# Design review: a nanobody against reactive intermediate/imine deaminase

The target is reactive intermediate/imine deaminase from Pseudomonadota.

Target sequence: MKYKTVNKEKKNTPYSDAVEIGDFIQFSGMLGLGENGLVDGGVEAETHQIFKNLKDGLNYYDLDYSNVVKSLVMLKNMDDFPKFNEIYVSYFNEPLPVRSSFGVTDLAMGGCVEIEFLAHK

Starting nanobody, numbered sequentially: EVQLVESGGGLVQPGGSLTLSCAASGFAVEDENMAWYRQAPGKKRELVAGIIFIGKTFYMDSVKGRFTISRDNAKNSVYLQMNSLRAEDTAVYYCAAFIDENNDIKVYWGQGTLVTVSS

Backbone model:
Amino acid sequence: MKYKTVNKEKKNTPYSDAVEIGDFIQFSGMLGLGENGLVDGGVEAETHQIFKNLKDGLNYYDLDYSNVVKSLVMLKNMDDFPKFNEIYVSYFNEPLPVRSSFGVTDLAMGGCVEIEFLAHK
Amino acid sequence: EVQLVESGGGLVQPGGSLTLSCAASGFAVEDENMAWYRQAPGKKRELVAGIIFIGKTFYMDSVKGRFTISRDNAKNSVYLQMNSLRAEDTAVYYCAAFIDENNDIKVYWGQGTLVTVSS
């Protein structure tokens, strides 16, 4: 198993950004964090930022969105689920990743959404 | 400076059509995530449709099959074709851009254009 810090500009955190296990890359849960912390604009902006961050992580392994096989989605407010879904799906082509989605009481940094991705080479 | 200018709103009868335009400056529409929102009196602003930087589009359920978002990169503009309009589509429509500025997604809004669907 190979544990990595994918983005060199990230500070030391109490977790790895990703782990490579055979042909699988398991990413840590991603929040809508930009250069200056959590982006403004609620679940829409945060979701776009998460996919930007995912793109960076996938590119580190020479992968793209089509390599994502599973998503675990955590939403602070399930009222956001319809608009989150439309944005989320627009980043993928068929077949879509398998997915679990659920509401949570809170997320780190006060985020509206967090997504954990699993990719396959 | 980022600017978004909407136009094309007006009064239309139910079942009618309108095309909204959003002229952008300060960035290229083909490089960013663009969306249309609307806000009816006394209601929260709601997402209607979007187009992400790779050209994929999405629509909220209430407008699927009736509305089409598109962009014209040469005119640096985004459009919303609205067909089979209903009274419930009456709202101020806003163009929004979700722009990557130095690894931070920033949201920019236009001033809005009014669409009234009434007999």

All structures and outcomes here are computed predictions, with no affinity measurements behind them.

## CDR3 positions 103 to 107

The first step, I105Y in the binder's CDR3, is strongly disfavored by the calculation. Ile105 lies against the target's Ala45 and Gln49, and its backbone hydrogen-bonds to Gln49. With tyrosine there is no reliable model of the complex, perhaps because the ring is too large for this spot on the helix. The starting sequence remains the working design.

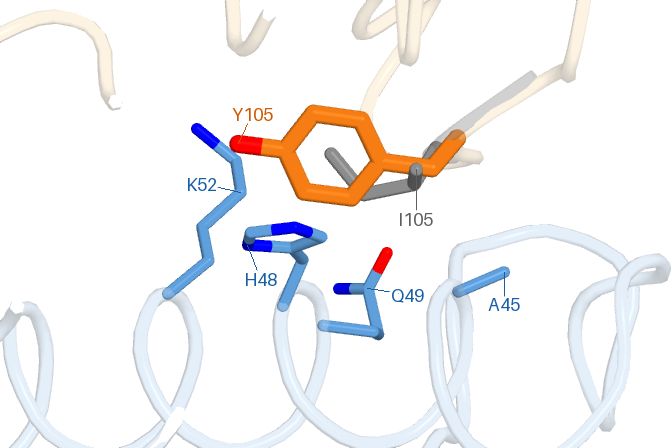
I105Y near target Ala45 and Gln49, with the old side chain gray, the new one orange and target residues blue. These views use one predicted model apiece and draw its polar contacts as dashes; the text follows the consensus of the predictions, so the two can differ.

The next change, N103G, is favored and enters the working design. Asn103 hydrogen-bonds to the target's Glu35, Gln49 and Lys52, and also rests against Lys52. Glycine keeps only the backbone bond to Gln49, while the binder's Asp104 gains packing against target Asn36. A more flexible loop may settle differently, but the contacts do not clearly explain the gain.

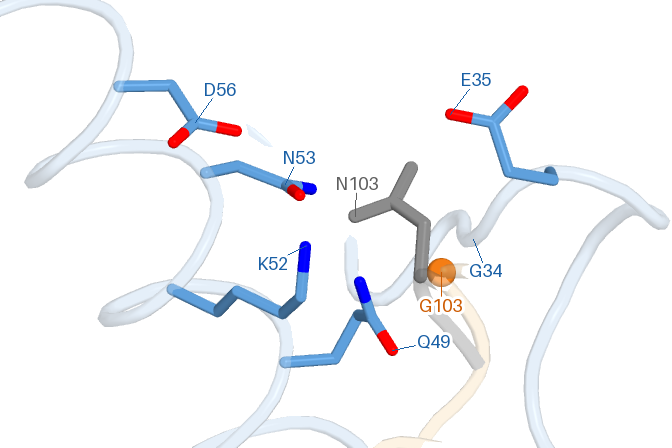
N103G beside target Glu35, Gln49 and Lys52.

The calculation strongly disfavors I105W, and isoleucine stays. Its packing and backbone bond to target Gln49 give way to a complex that cannot be placed with confidence. As with tyrosine, a bulky aromatic seems a poor substitute for a compact, branched side chain.

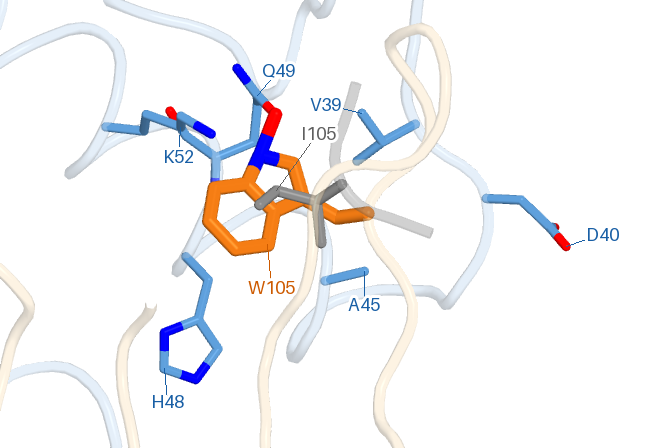
I105W among target Ala45, His48, Gln49 and Lys52.

V107L leaves the assessment about level and is not adopted. Val107 only grazes the target's Asp40, Gly41 and Ala45, and leucine grazes just Gly41. The binder's Ile105 gains contact with target His48, to no evident benefit. Position 107 appears too peripheral for this modest hydrophobic swap to matter.

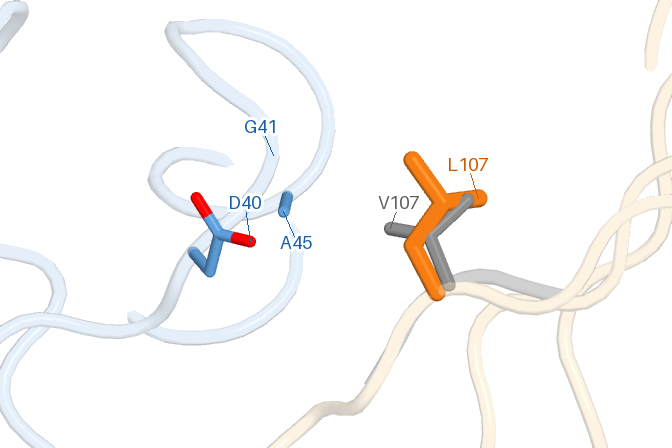
V107L near target Asp40, Gly41 and Ala45.

## CDR2 and the CDR3 contact with Gln49

Pairing F58Y in CDR2 with V107L is favored, and both join the working design. Tyr58 lies across the target's Glu86, Ile87 and Ser90, as phenylalanine does, while Leu107 again skims Gly41 and binder Ile105 again reaches target His48. Because V107L alone is neutral, the gain probably comes from F58Y or from the combination. The hydroxyl may suit this partly polar surface, though no new hydrogen bond appears.

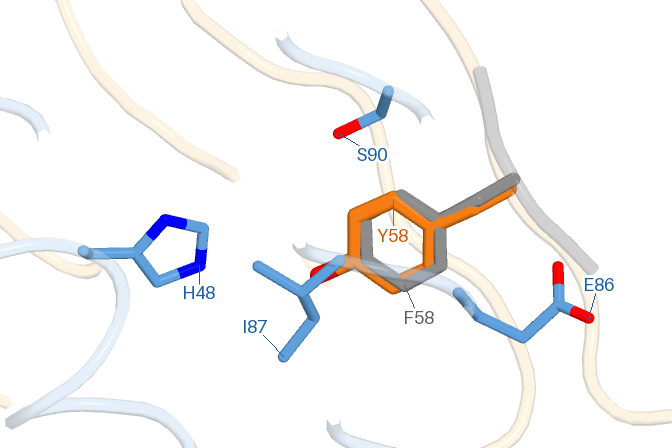
F58Y against target Glu86, Ile87 and Ser90.

A step combining I54E and Y58K is heavily disfavored and is dropped. Ile54 makes only glancing contact with target Ser90, whereas Tyr58 covers Glu86, Ile87 and Ser90. The variant yields no dependable binding geometry. Loss of the ring is a plausible cause, but two charges arrive together and their effects cannot be separated.

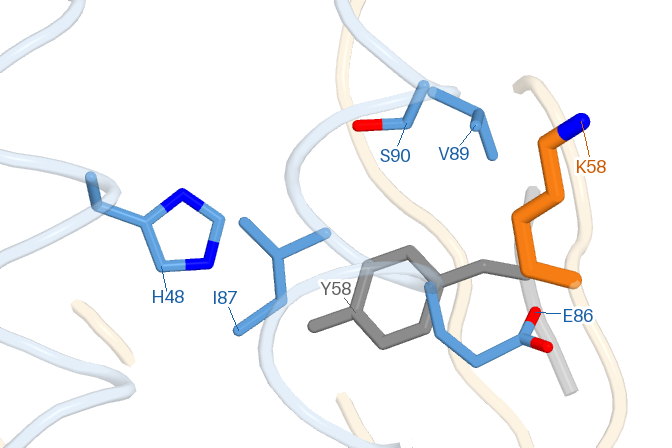
Y58K beside target Glu86, Ile87 and Ser90.

In CDR3, I105S is strongly disfavored. Serine preserves the backbone bond to target Gln49 but loses isoleucine's packing against His48 and Gln49. New packing and a hydrogen bond between binder Tyr58 and target His48 do not compensate. Together with the aromatic changes, this suggests that position 105 needs nonpolar bulk of limited size, and Ile105 is retained.

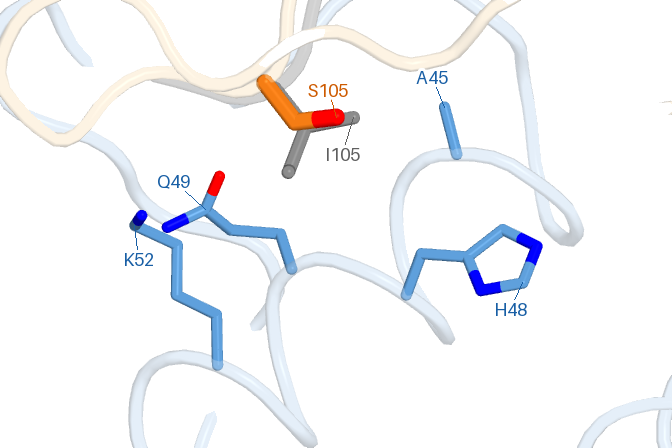
I105S near target His48 and Gln49.

Y58R, made alone, is disfavored by a wide margin. The tyrosine spanning target Glu86, Ile87 and Ser90 is gone, and no convincing complex emerges. Although arginine could in principle pair with Glu86, this stretch of helix appears to prefer a broad ring to a flexible, charged chain.

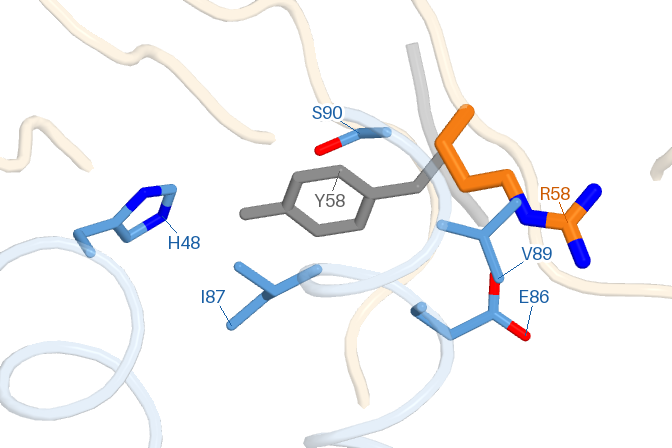
Y58R alongside target Glu86, Ile87 and Ser90.

The calculation favors F53Y in CDR2, which is carried forward. Both rings merely brush the target's Lys55, Tyr65 and Tyr91, so the contacts leave the gain unexplained. One possibility is that a hydroxyl is better suited to the partly exposed rim of the interface.

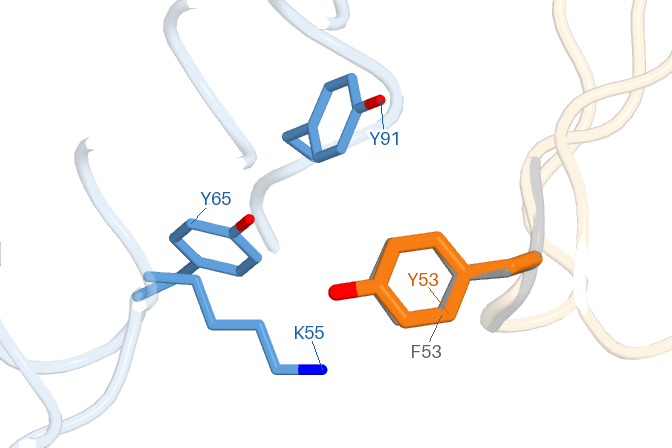
F53Y near target Lys55, Tyr65 and Tyr91.

## The target's His48, Tyr91 and surrounding surface

N33Y in CDR1 is strongly disfavored. Asn33 rests on the target's His48 and hydrogen-bonds to both His48 and Tyr91, bridging two helices. The tyrosine variant has no trustworthy placement. Its much longer side chain probably cannot fit this site or reproduce the bridge.

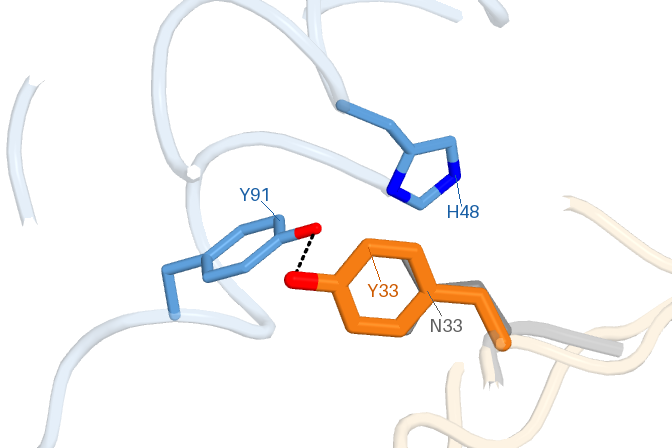
N33Y beside target His48 and Tyr91.

Together, Y53E and T57D in CDR2 are strongly disfavored, and neither is kept. Tyr53 lightly touches target Lys55, Tyr65 and Tyr91, and Thr57 just reaches target Ser90, yet replacing them leaves no reliable complex. Carboxylates are costly to shield from water, which may matter even at the rim. Neither change can be blamed individually.

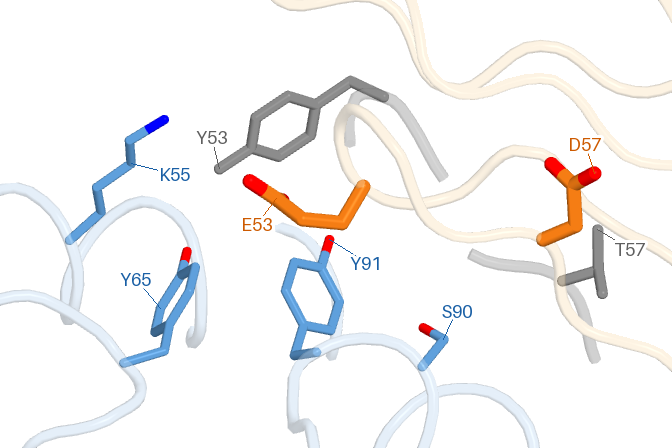
Y53E and T57D with target Lys55, Tyr65, Ser90 and Tyr91.

The calculation is indifferent to F98Y in CDR3, so Phe98 stays. Either ring sits against the target's Glu44, Ala45 and His48. Elsewhere, binder Tyr53 gains a hydrogen bond to target Lys55, while binder Ile105 loses its packing on His48. These shifts may offset each other.

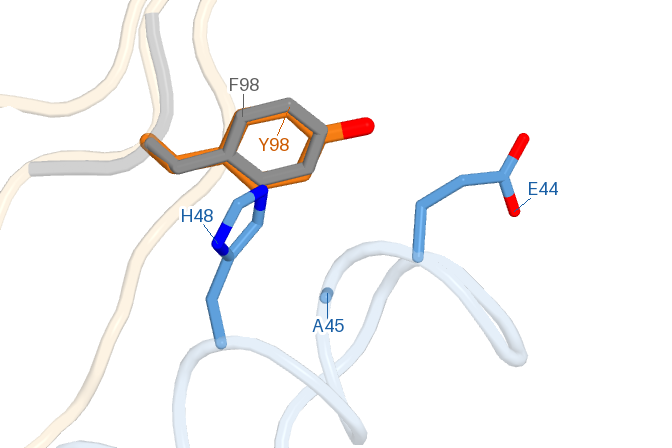
F98Y against target Glu44, Ala45 and His48.

D104L, also in CDR3, is heavily disfavored. Asp104 nestles against the target's Gly34 and Glu35 and hydrogen-bonds to the backbone of Glu35 and Asn36, as well as to the Asn36 side chain. Leucine touches Gly34 and Val39 but cannot make those bonds. This target loop seems to need a hydrogen-bond acceptor more than added hydrophobic surface.

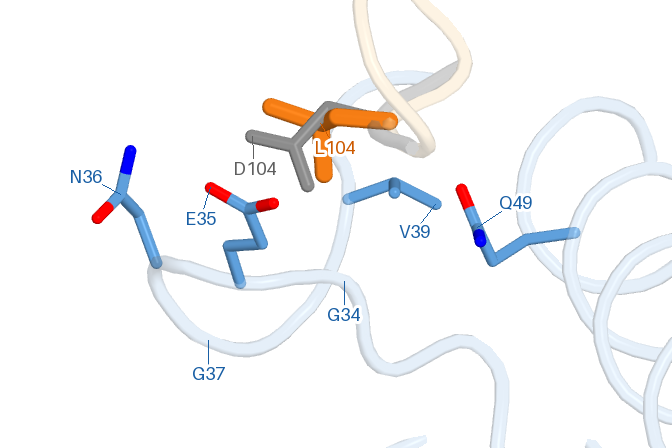
D104L beside target Gly34, Glu35, Asn36 and Val39.

With N33L, the design is strongly disfavored. Leucine still contacts target His48, but the hydrogen bonds to His48 and Tyr91 disappear, as does the one between binder framework Tyr37 and target Glu44. Since leucine is fairly close to asparagine in size, the result suggests that polarity matters here as well as fit.

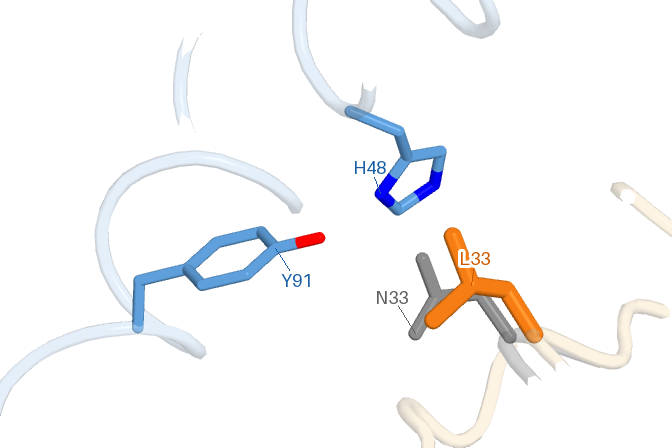
N33L next to target His48 and Tyr91.

## The target's Ser90 and Lys52 patches

The CDR2 pair I54T and Y58H is disfavored and set aside. Thr54 loses isoleucine's faint contact with target Ser90 and Tyr91. His58 keeps the packing on target Glu86 and Ile87 but no longer covers Ser90. Reduced coverage of this helix may explain the decline, with either change potentially contributing.

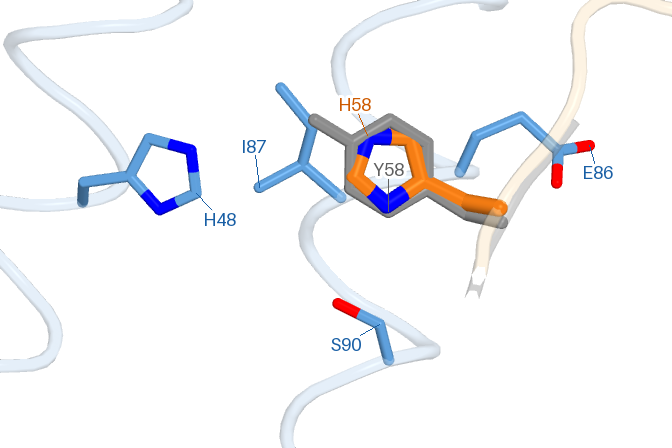
Y58H near target Glu86, Ile87 and Ser90.

G103N, which restores the starting residue, is neither favored nor disfavored, and the working design keeps glycine. Asparagine regains hydrogen bonds to the target's Glu35 backbone and Lys52, while the backbone bond to Gln49 is lost. Glycine's earlier advantage therefore may depend on the rest of the sequence.

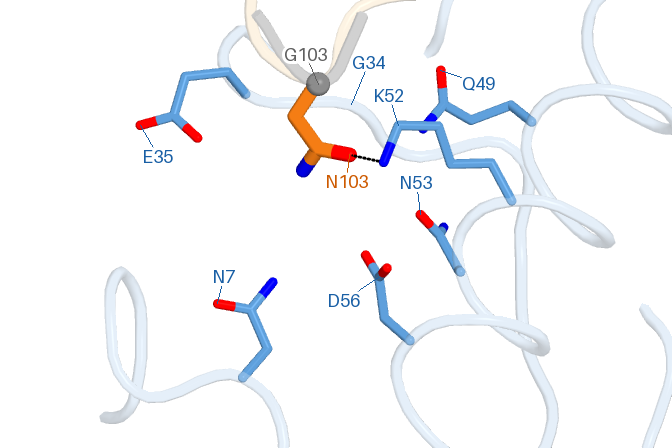
G103N among target Glu35, Gln49 and Lys52.

Combining N33D with G103H is strongly disfavored by the calculation. Asp33 retains asparagine's contacts with target His48 and Tyr91, and His103 retains the backbone bond to target Gln49. Only the packing of binder Ile105 on His48 is lost, which also happens in the neutral F98Y step, so the contacts do not account for the drop. A buried charge at 33 or a bulky ring at 103 could be responsible.

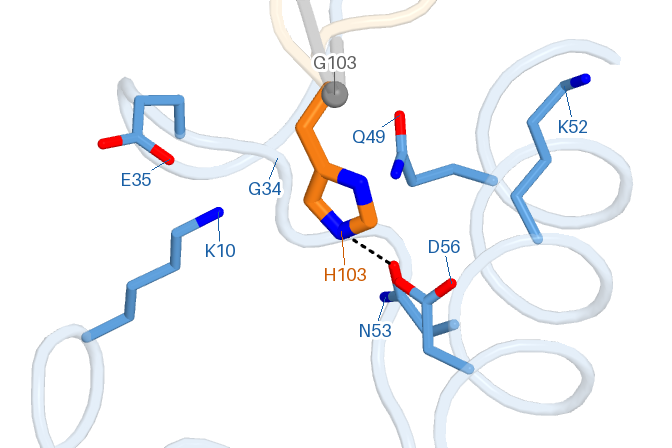
G103H beside target Glu35, Gln49 and Lys52.

D100G in CDR3 is disfavored by a large margin. Asp100 lies against the target's Lys52 and forms a salt bridge with it, whereas glycine makes no lasting contact. Losing the charge pair is the likeliest cause, and extra loop flexibility may add to it.

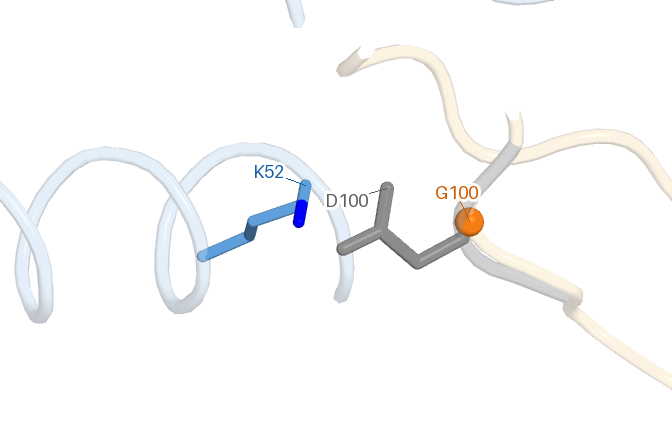
D100G next to target Lys52.

Y59N in CDR2 together with G103S comes out about even, leaving the working design unchanged. Either residue at 59 only skims target Glu86. Ser103 keeps the backbone bond to target Gln49 and adds packing on Glu35. Binder Met60 gains contact with Glu86, while binder Tyr58 loses target Ser90. The pair appears tolerated, although opposing effects cannot be excluded.

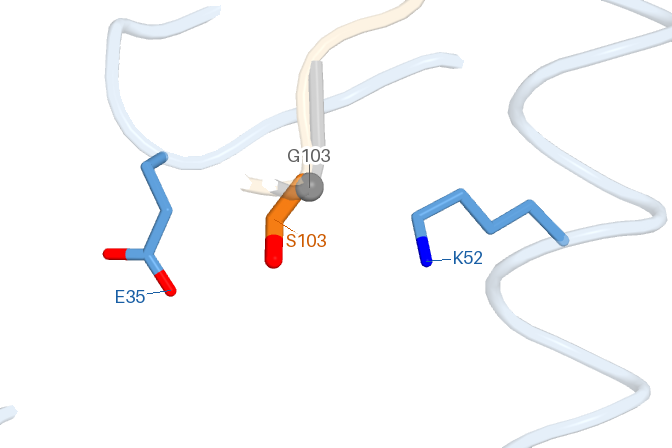
G103S near target Glu35 and Lys52.

## The interface as a whole

The best design carries F53Y, F58Y, N103G and V107L. The calculation strongly favors it over the starting nanobody, and its interface is predicted with confidence.

Final sequence: EVQLVESGGGLVQPGGSLTLSCAASGFAVEDENMAWYRQAPGKKRELVAGIIYIGKTYYMDSVKGRFTISRDNAKNSVYLQMNSLRAEDTAVYYCAAFIDENGDIKLYWGQGTLVTVSS

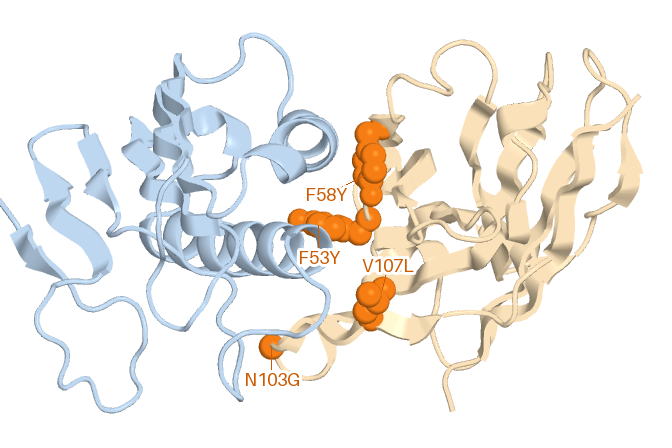
The final complex, with the target pale blue, the binder pale orange and the side chains that differ from the start as orange spheres.

The predictions favor keeping the binder's polar anchors: Asn33 as a small hydrogen-bonding bridge between target His48 and Tyr91, Asp100 as the acidic partner of target Lys52, and Asp104 as an acceptor for the target loop at Glu35 and Asn36.

For packing, they favor a medium, branched hydrophobe at binder position 105 against target His48 and Gln49, and tyrosine at 58 across target Glu86, Ile87 and Ser90. Binder position 98 accepts phenylalanine or tyrosine, while 53 does best with tyrosine. The binder's Tyr37, Ile52, Lys56, Met60 and Lys64 also contact the target in the model, and its Asp61 sits near the like-charged target Glu86, but no step varies them.

Binder positions 59, 103 and 107 show some latitude. The predictions argue against large aromatics at 33 or 105, serine at 105, and removing the polar groups at 33, 100 or 104. They also disfavor arginine at 58 and both paired changes that put charges into CDR2. What they favor is modest adjustment around an interface whose main hydrogen bonds, salt bridges and packing stay intact.